Fitting a nanobody to a Rhizobium/Agrobacterium DUF982 protein

This site on the DUF982 domain-containing protein asks a binder to cover exposed hydrophobic side chains while also satisfying loop backbone groups and accommodating a partly charged helix. Any polar group buried along the way needs a partner to replace the water it loses. All structures and binding changes here are a computational model's predictions, not experimental observations.

Target sequence: MMVVPGDWMYGLEVWLPGQAHPVDVKSTNEASALLAERWPVTFGPAFEYALATCAAVTEGQLPAEEARQALVEAAIAVGIVCTQRVQGAPAAPRL

Starting nanobody: QVQLVESGGGLVQAGDSLRLSCAASGRTYDKEDSGWFRQALGKEREFVAVINWSGDITYYTDSVKGRFTISRDNAKNTVYLQMNSLKPEDTAVYYCARFVYYYDRSTGRLNIYDYWGQGTQVTVSS

The predicted pose of the binder on its target:
Amino acid sequence: MMVVPGDWMYGLEVWLPGQAHPVDVKSTNEASALLAERWPVTFGPAFEYALATCAAVTEGQLPAEEARQALVEAAIAVGIVCTQRVQGAPAAPRL
Amino acid sequence: QVQLVESGGGLVQAGDSLRLSCAASGRTYDKEDSGWFRQALGKEREFVAVINWSGDITYYTDSVKGRFTISRDNAKNTVYLQMNSLKPEDTAVYYCARFVYYYDRSTGRLNIYDYWGQGTQVTVSS
Repeated sequence: MMVVPGDWMYGLEVWLPGQAHPVDVKSTNEASALLAERWPVTFGPAFEYALATCAAVTEGQLPAEEARQALVEAAIAVGIVCTQRVQGAPAAPRL
Repeated sequence: QVQLVESGGGLVQAGDSLRLSCAASGRTYDKEDSGWFRQALGKEREFVAVINWSGDITYYTDSVKGRFTISRDNAKNTVYLQMNSLKPEDTAVYYCARFVYYYDRSTGRLNIYDYWGQGTQVTVSS
């Protein structure tokens, strides 16, 4: 059975501690890698739920949007800011 | 609608201090995370500092750690960035931002609402 990778309608910019520039996350695979490799904690219910949700999406058990939501919730739990940007927007802040 | 107004920018010399303020006007949310970002001429906007809604989590980009401090005064609905030991490379337009996350009941999706100030220029001469 083919597993559909999680592609999101709108990506996230994830502003990690210590980093001046965000990580663009556009898919479940990218979210899973970010959580596994660059997250500031490796424990906690939101973190664990986000990893499990990414796996379930990758296995075709959940819609891709669930992984996006779980990543945002994991970020909230540790104070990481996420933004949603239109690709190609000017550098000026939007109003 | 909420608007953010930054103030406190200006022209200073290397080694000086400045304190930026970000006051919200209008109705605000109870639980908003707050951040400062900056954009130097010809560069992409970069993260500077964040403080979460409860004030117990702060973090900074590495280049400003130990020099900049983000804080908030909930009574005044104002967030501050204390910038000490300023360097020419800190020259940029500084933007404050607020971040709110909510579930849209009609779609079942978690939405991100972020809103930004107009920016205040900080120029650090050598």

Numbering is sequential along each chain, with no antibody scheme. Initially, the binder's framework meets the target's W15 to A20 loop and its tail, CDR2 sits by target V78 to V81, and CDR3 reaches the helix and neighboring strand. Each step mutates the incumbent, meaning the best design so far.

The first step is R109I in CDR3, where the arginine rests against target E65. The variant is expected to be a weaker binder, so R109 stays. It cannot be placed reliably, which leaves its contacts unknown, but a hydrophobic side chain plausibly makes a poor neighbor for glutamate.

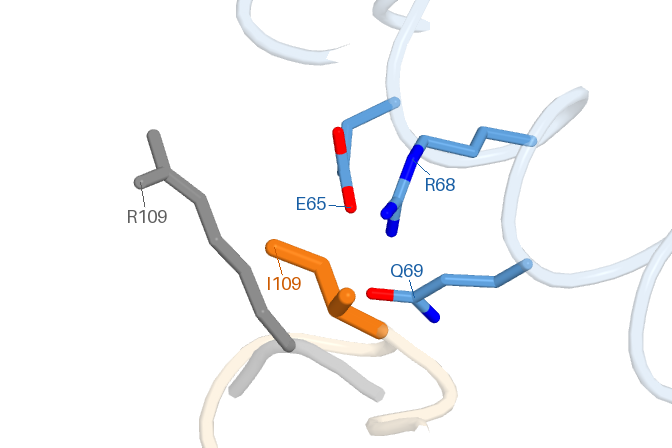
R109I overlaid on the earlier pose near target E65, R68 and Q69, with the old side chain gray, the new one orange and target residues blue. Here and below, any dashes link polar atoms that lie close in one sampled model; the discussion ignores those that don't recur across predictions.

Next, Y103R replaces a CDR3 tyrosine that hydrogen bonds to target E73. Predicted affinity is higher, and this becomes the incumbent. The arginine forms a salt bridge with E73, and binder L110 now touches that glutamate too. Charge pairing may explain the gain in this setting.

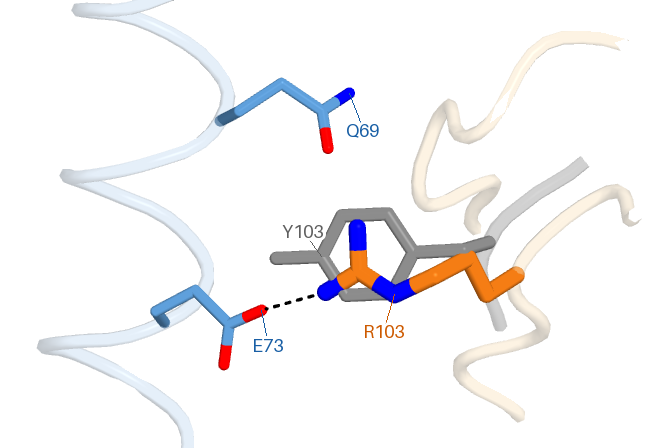
Y103R with target Q69 and E73.

D114I changes a CDR3 aspartate that initially pairs with target R94 but lies against target T83 in the incumbent. It comes out far behind in the prediction and is dropped. No dependable binding geometry emerges, so a preference for a small, charged residue here is only a guess.

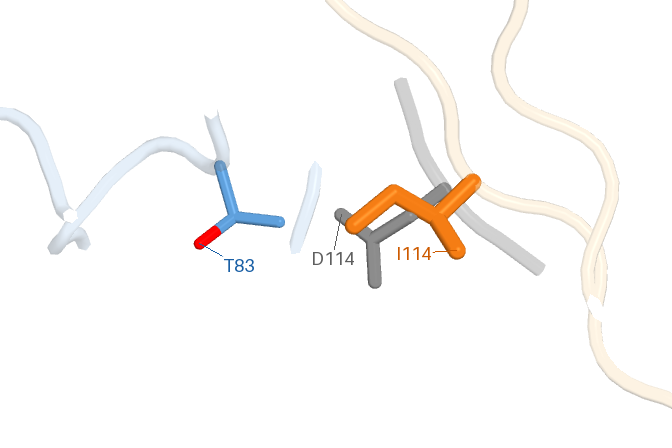
D114I beside target T83.

I57Y and Y101M arrive together. In CDR2, I57 touches target V78 and G79, while Y101 in CDR3 touches target I76. The pair is predicted to destabilize the complex greatly, and neither is kept. The model settles on no convincing arrangement, and either mutation could be responsible.

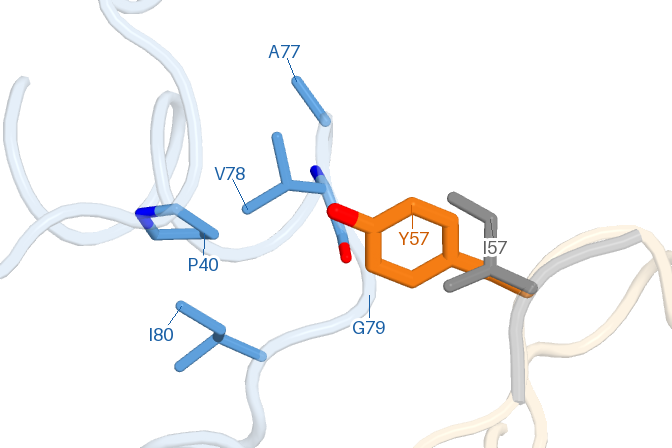
I57Y overlaid on the earlier pose near target A77, V78, G79 and I80.

V50L enlarges a CDR2 valine that sits against target V81. This is expected to hurt, so valine stays. Leucine still reaches V81, but binder I112 loses its contact with target Q84. The extra bulk may shift an already snug fit.

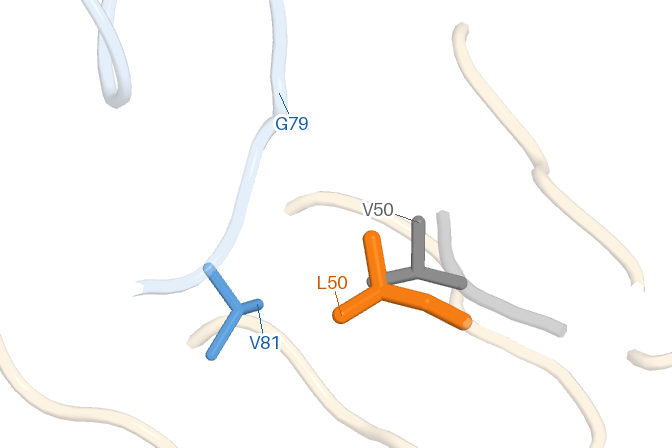
V50L with target G79 and V81.

F99I removes a CDR3 aromatic ring that spans target V81 and T83. Predicted affinity is lower, and F99 is retained. Isoleucine keeps only V81, although binder Y102 picks up target L95. The shorter, branched side chain probably cannot cover the surface that the flat ring does.

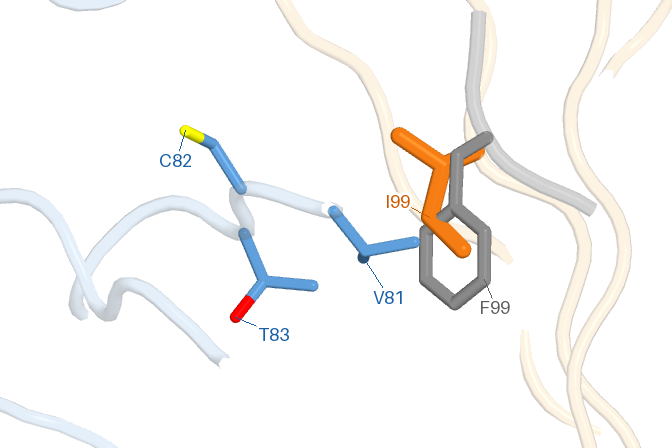
F99I with target V81, C82 and T83.

D114T returns to the CDR3 aspartate lying against target T83. The variant comes out behind in the prediction and is set aside. Threonine only grazes T83. Both replacements tried here are uncharged and branch near the backbone, so either charge or shape could be the problem.

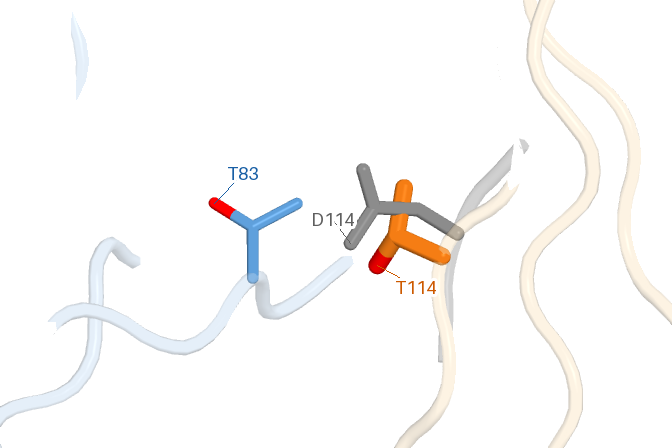
D114T beside target T83.

The next step combines T28A, at a CDR1 position with no lasting target contact, and Y101S, which removes the ring touching target I76. Predicted affinity is essentially unchanged, and the incumbent stands. Serine hardly reaches I76, suggesting that the ring is dispensable at this stage, unless T28A compensates. That casts some suspicion on I57Y in the earlier pair, without isolating it.

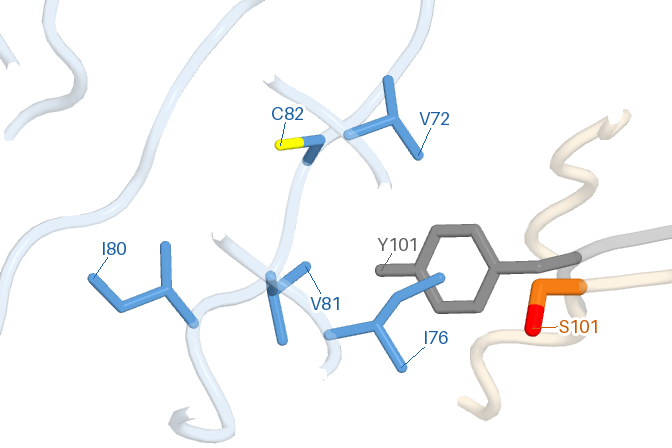
Y101S with target V72, I76 and C82.

Y59N shortens a CDR2 tyrosine lying against target P17 and G79. It is predicted to stabilize the complex and is carried forward. Asparagine keeps the P17 contact and hydrogen bonds to the G79 backbone. Binder T61 gains a bond to the backbone of target G18, while binder L110 loses its backbone bond to target Q69. A compact amide may fit better between these target loops.

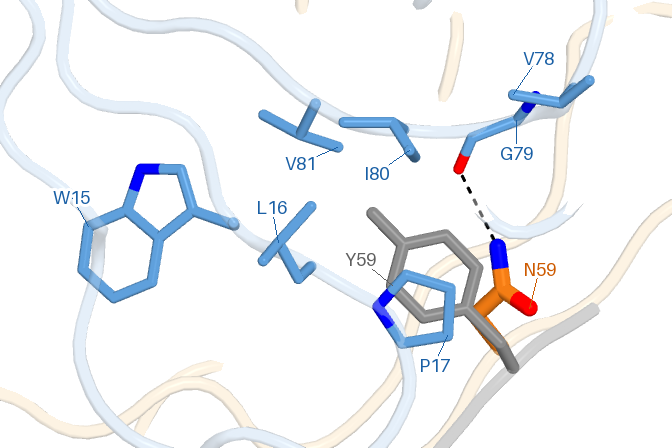
Y59N among target W15, P17, G79 and V81.

N59Y with I112V then restores that tyrosine and trims a CDR3 side chain. Beforehand, N59 engages target P17 and G79, and I112 touches target V72 and C82. The variant is expected to be a weaker binder and is discarded. Valine keeps both partners, and tyrosine packs widely and bonds to the backbone of target W15, G79 and V81, but the bond from binder T61 to target G18 disappears. This agrees with a preference for asparagine, though I112V may contribute. More contacts need not mean a better design.

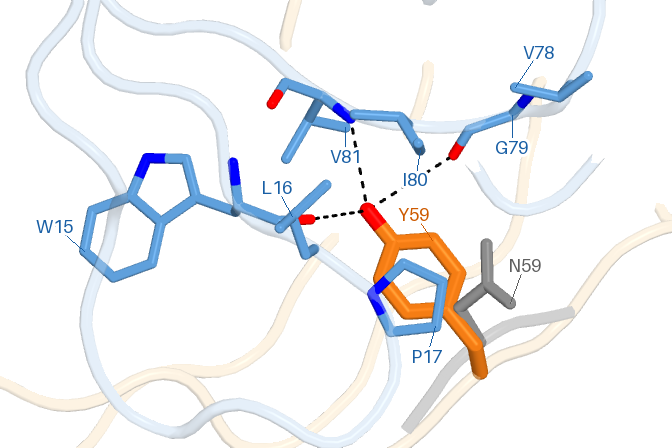
N59Y among target W15, P17, G79 and V81.

D33L and I57L follow as a pair. D33 in CDR1 has no persistent target partner, and I57 in CDR2 touches target V78. The pair comes out ahead in the prediction and joins the incumbent. L33 covers target G79 and V81, while L57 touches target V78 and G79. Binder K31 gains a salt bridge to target E73, binder Y101 replaces I112 against target C82, and binder R109 leaves target E65. Better hydrophobic coverage is a likely reason, but the credit cannot be divided.

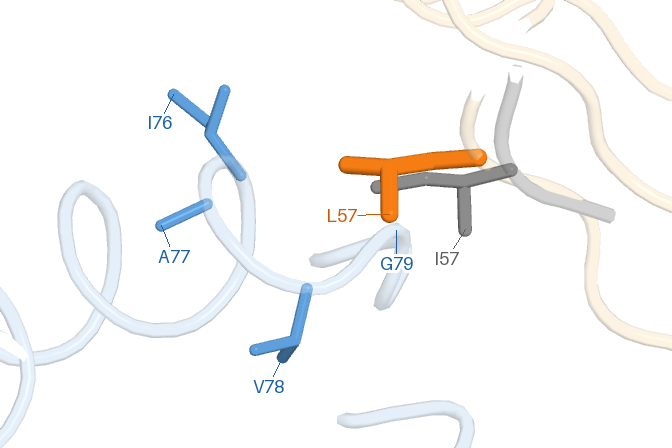
I57L with target I76, A77, V78 and G79.

F99W enlarges the CDR3 ring over target V81 and T83. It is expected to hurt, so phenylalanine remains. Tryptophan holds both partners, and new backbone hydrogen bonds reach the target helix, but binder L33 loses target G79. The larger ring may disturb neighboring packing, though the contacts alone do not settle it.

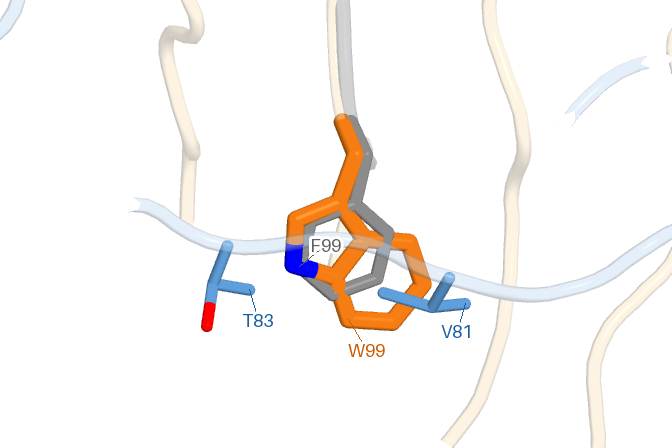
F99W with target V81 and T83.

R103K exchanges positive side chains in CDR3, where the arginine now hydrogen bonds to target Q69. The prediction is about level, and arginine stays. Lysine also bonds to Q69 and rests against it, so it appears to do much the same job.

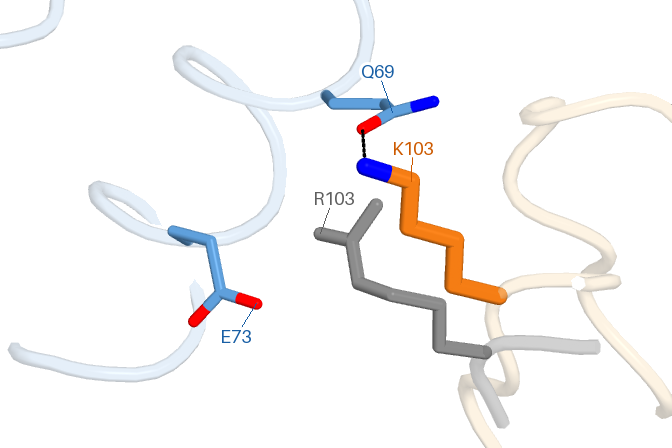
R103K with target Q69 and E73.

F99Y adds a hydroxyl to the ring covering target V81 and T83. Predicted affinity is much lower, and the mutation is rejected. The ring keeps its partners, but binder K31 loses its salt bridge to target E73, and binder Y101 loses both its packing and its hydrogen bond with target C82. The hydroxyl may be hard to accommodate in this largely nonpolar spot, displacing nearby loops.

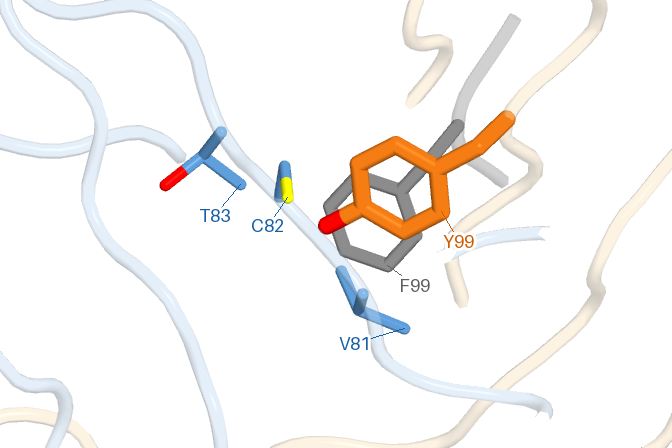
F99Y with target V81, C82 and T83.

L33W puts a large aromatic in place of the CDR1 leucine on target G79 and V81. It is predicted to destabilize the complex, so leucine is kept. Tryptophan retains those contacts and adds target I76, but binder N59 loses a hydrogen bond to the backbone of target V78. Its bulk may disturb the seating of CDR2.

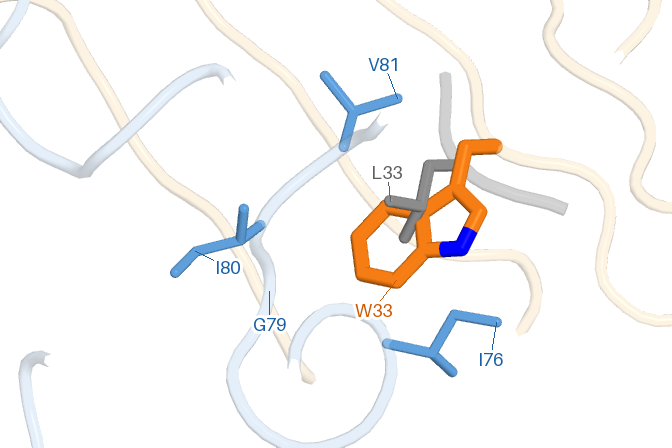
L33W with target I76, G79, I80 and V81.

Y29F removes the hydroxyl from a CDR1 residue that makes no consistent target contact. Predicted affinity is about the same, and the incumbent is unchanged. Phenylalanine finds no steady partner either, which probably explains the indifference.

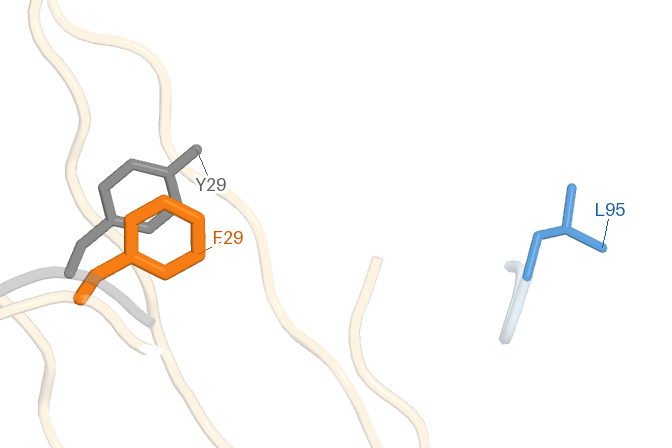
Y29F with target L95.

R103D reverses the charge of the CDR3 residue bonded to target Q69. It comes out roughly even in the prediction, and R103 remains. Aspartate only brushes Q69, while the backbone of binder L110 gains a bond to target R68. Positive charge here seems unnecessary by this stage, perhaps because binder K31 now pairs with target E73.

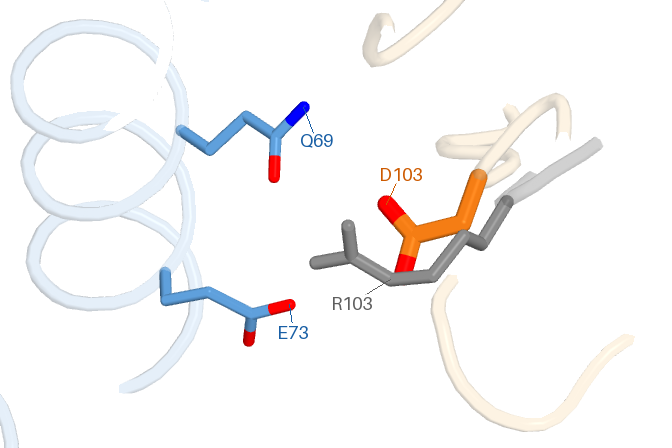
R103D with target Q69 and E73.

The best design overall carries D33L, I57L, Y59N and Y103R. It is expected to be a much stronger binder than the starting nanobody, and its interface is modelled with confidence.

Final sequence: QVQLVESGGGLVQAGDSLRLSCAASGRTYDKELSGWFRQALGKEREFVAVINWSGDLTNYTDSVKGRFTISRDNAKNTVYLQMNSLKPEDTAVYYCARFVYYRDRSTGRLNIYDYWGQGTQVTVSS

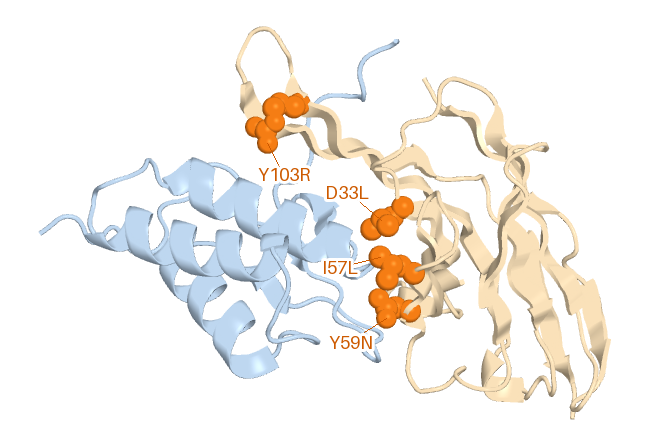
The final complex, with the target pale blue, the binder pale orange and side chains that differ from the start as orange spheres.

The predictions favor closely fitted hydrophobic side chains around target V78 to T83. On the binder, that means phenylalanine at 99, valine at 50, and leucines at 33 and 57, which are supported as a pair. A small amide suits binder position 59, where it bonds to the backbone of target V78 and G79. Framework F37, F47 and Y60 to D62 hold the target's W15 to A20 loop, although no mutation tests them.

Along the helix, the favored design places binder Y101 and L110 against target V72 and offers target E73 a positive partner, binder K31. With that in place, binder position 103 tolerates either charge. The predictions argue against extra bulk at binder positions 33 and 50, a smaller, larger or more polar residue at 99, isoleucine at 109, and uncharged, branched replacements for D114.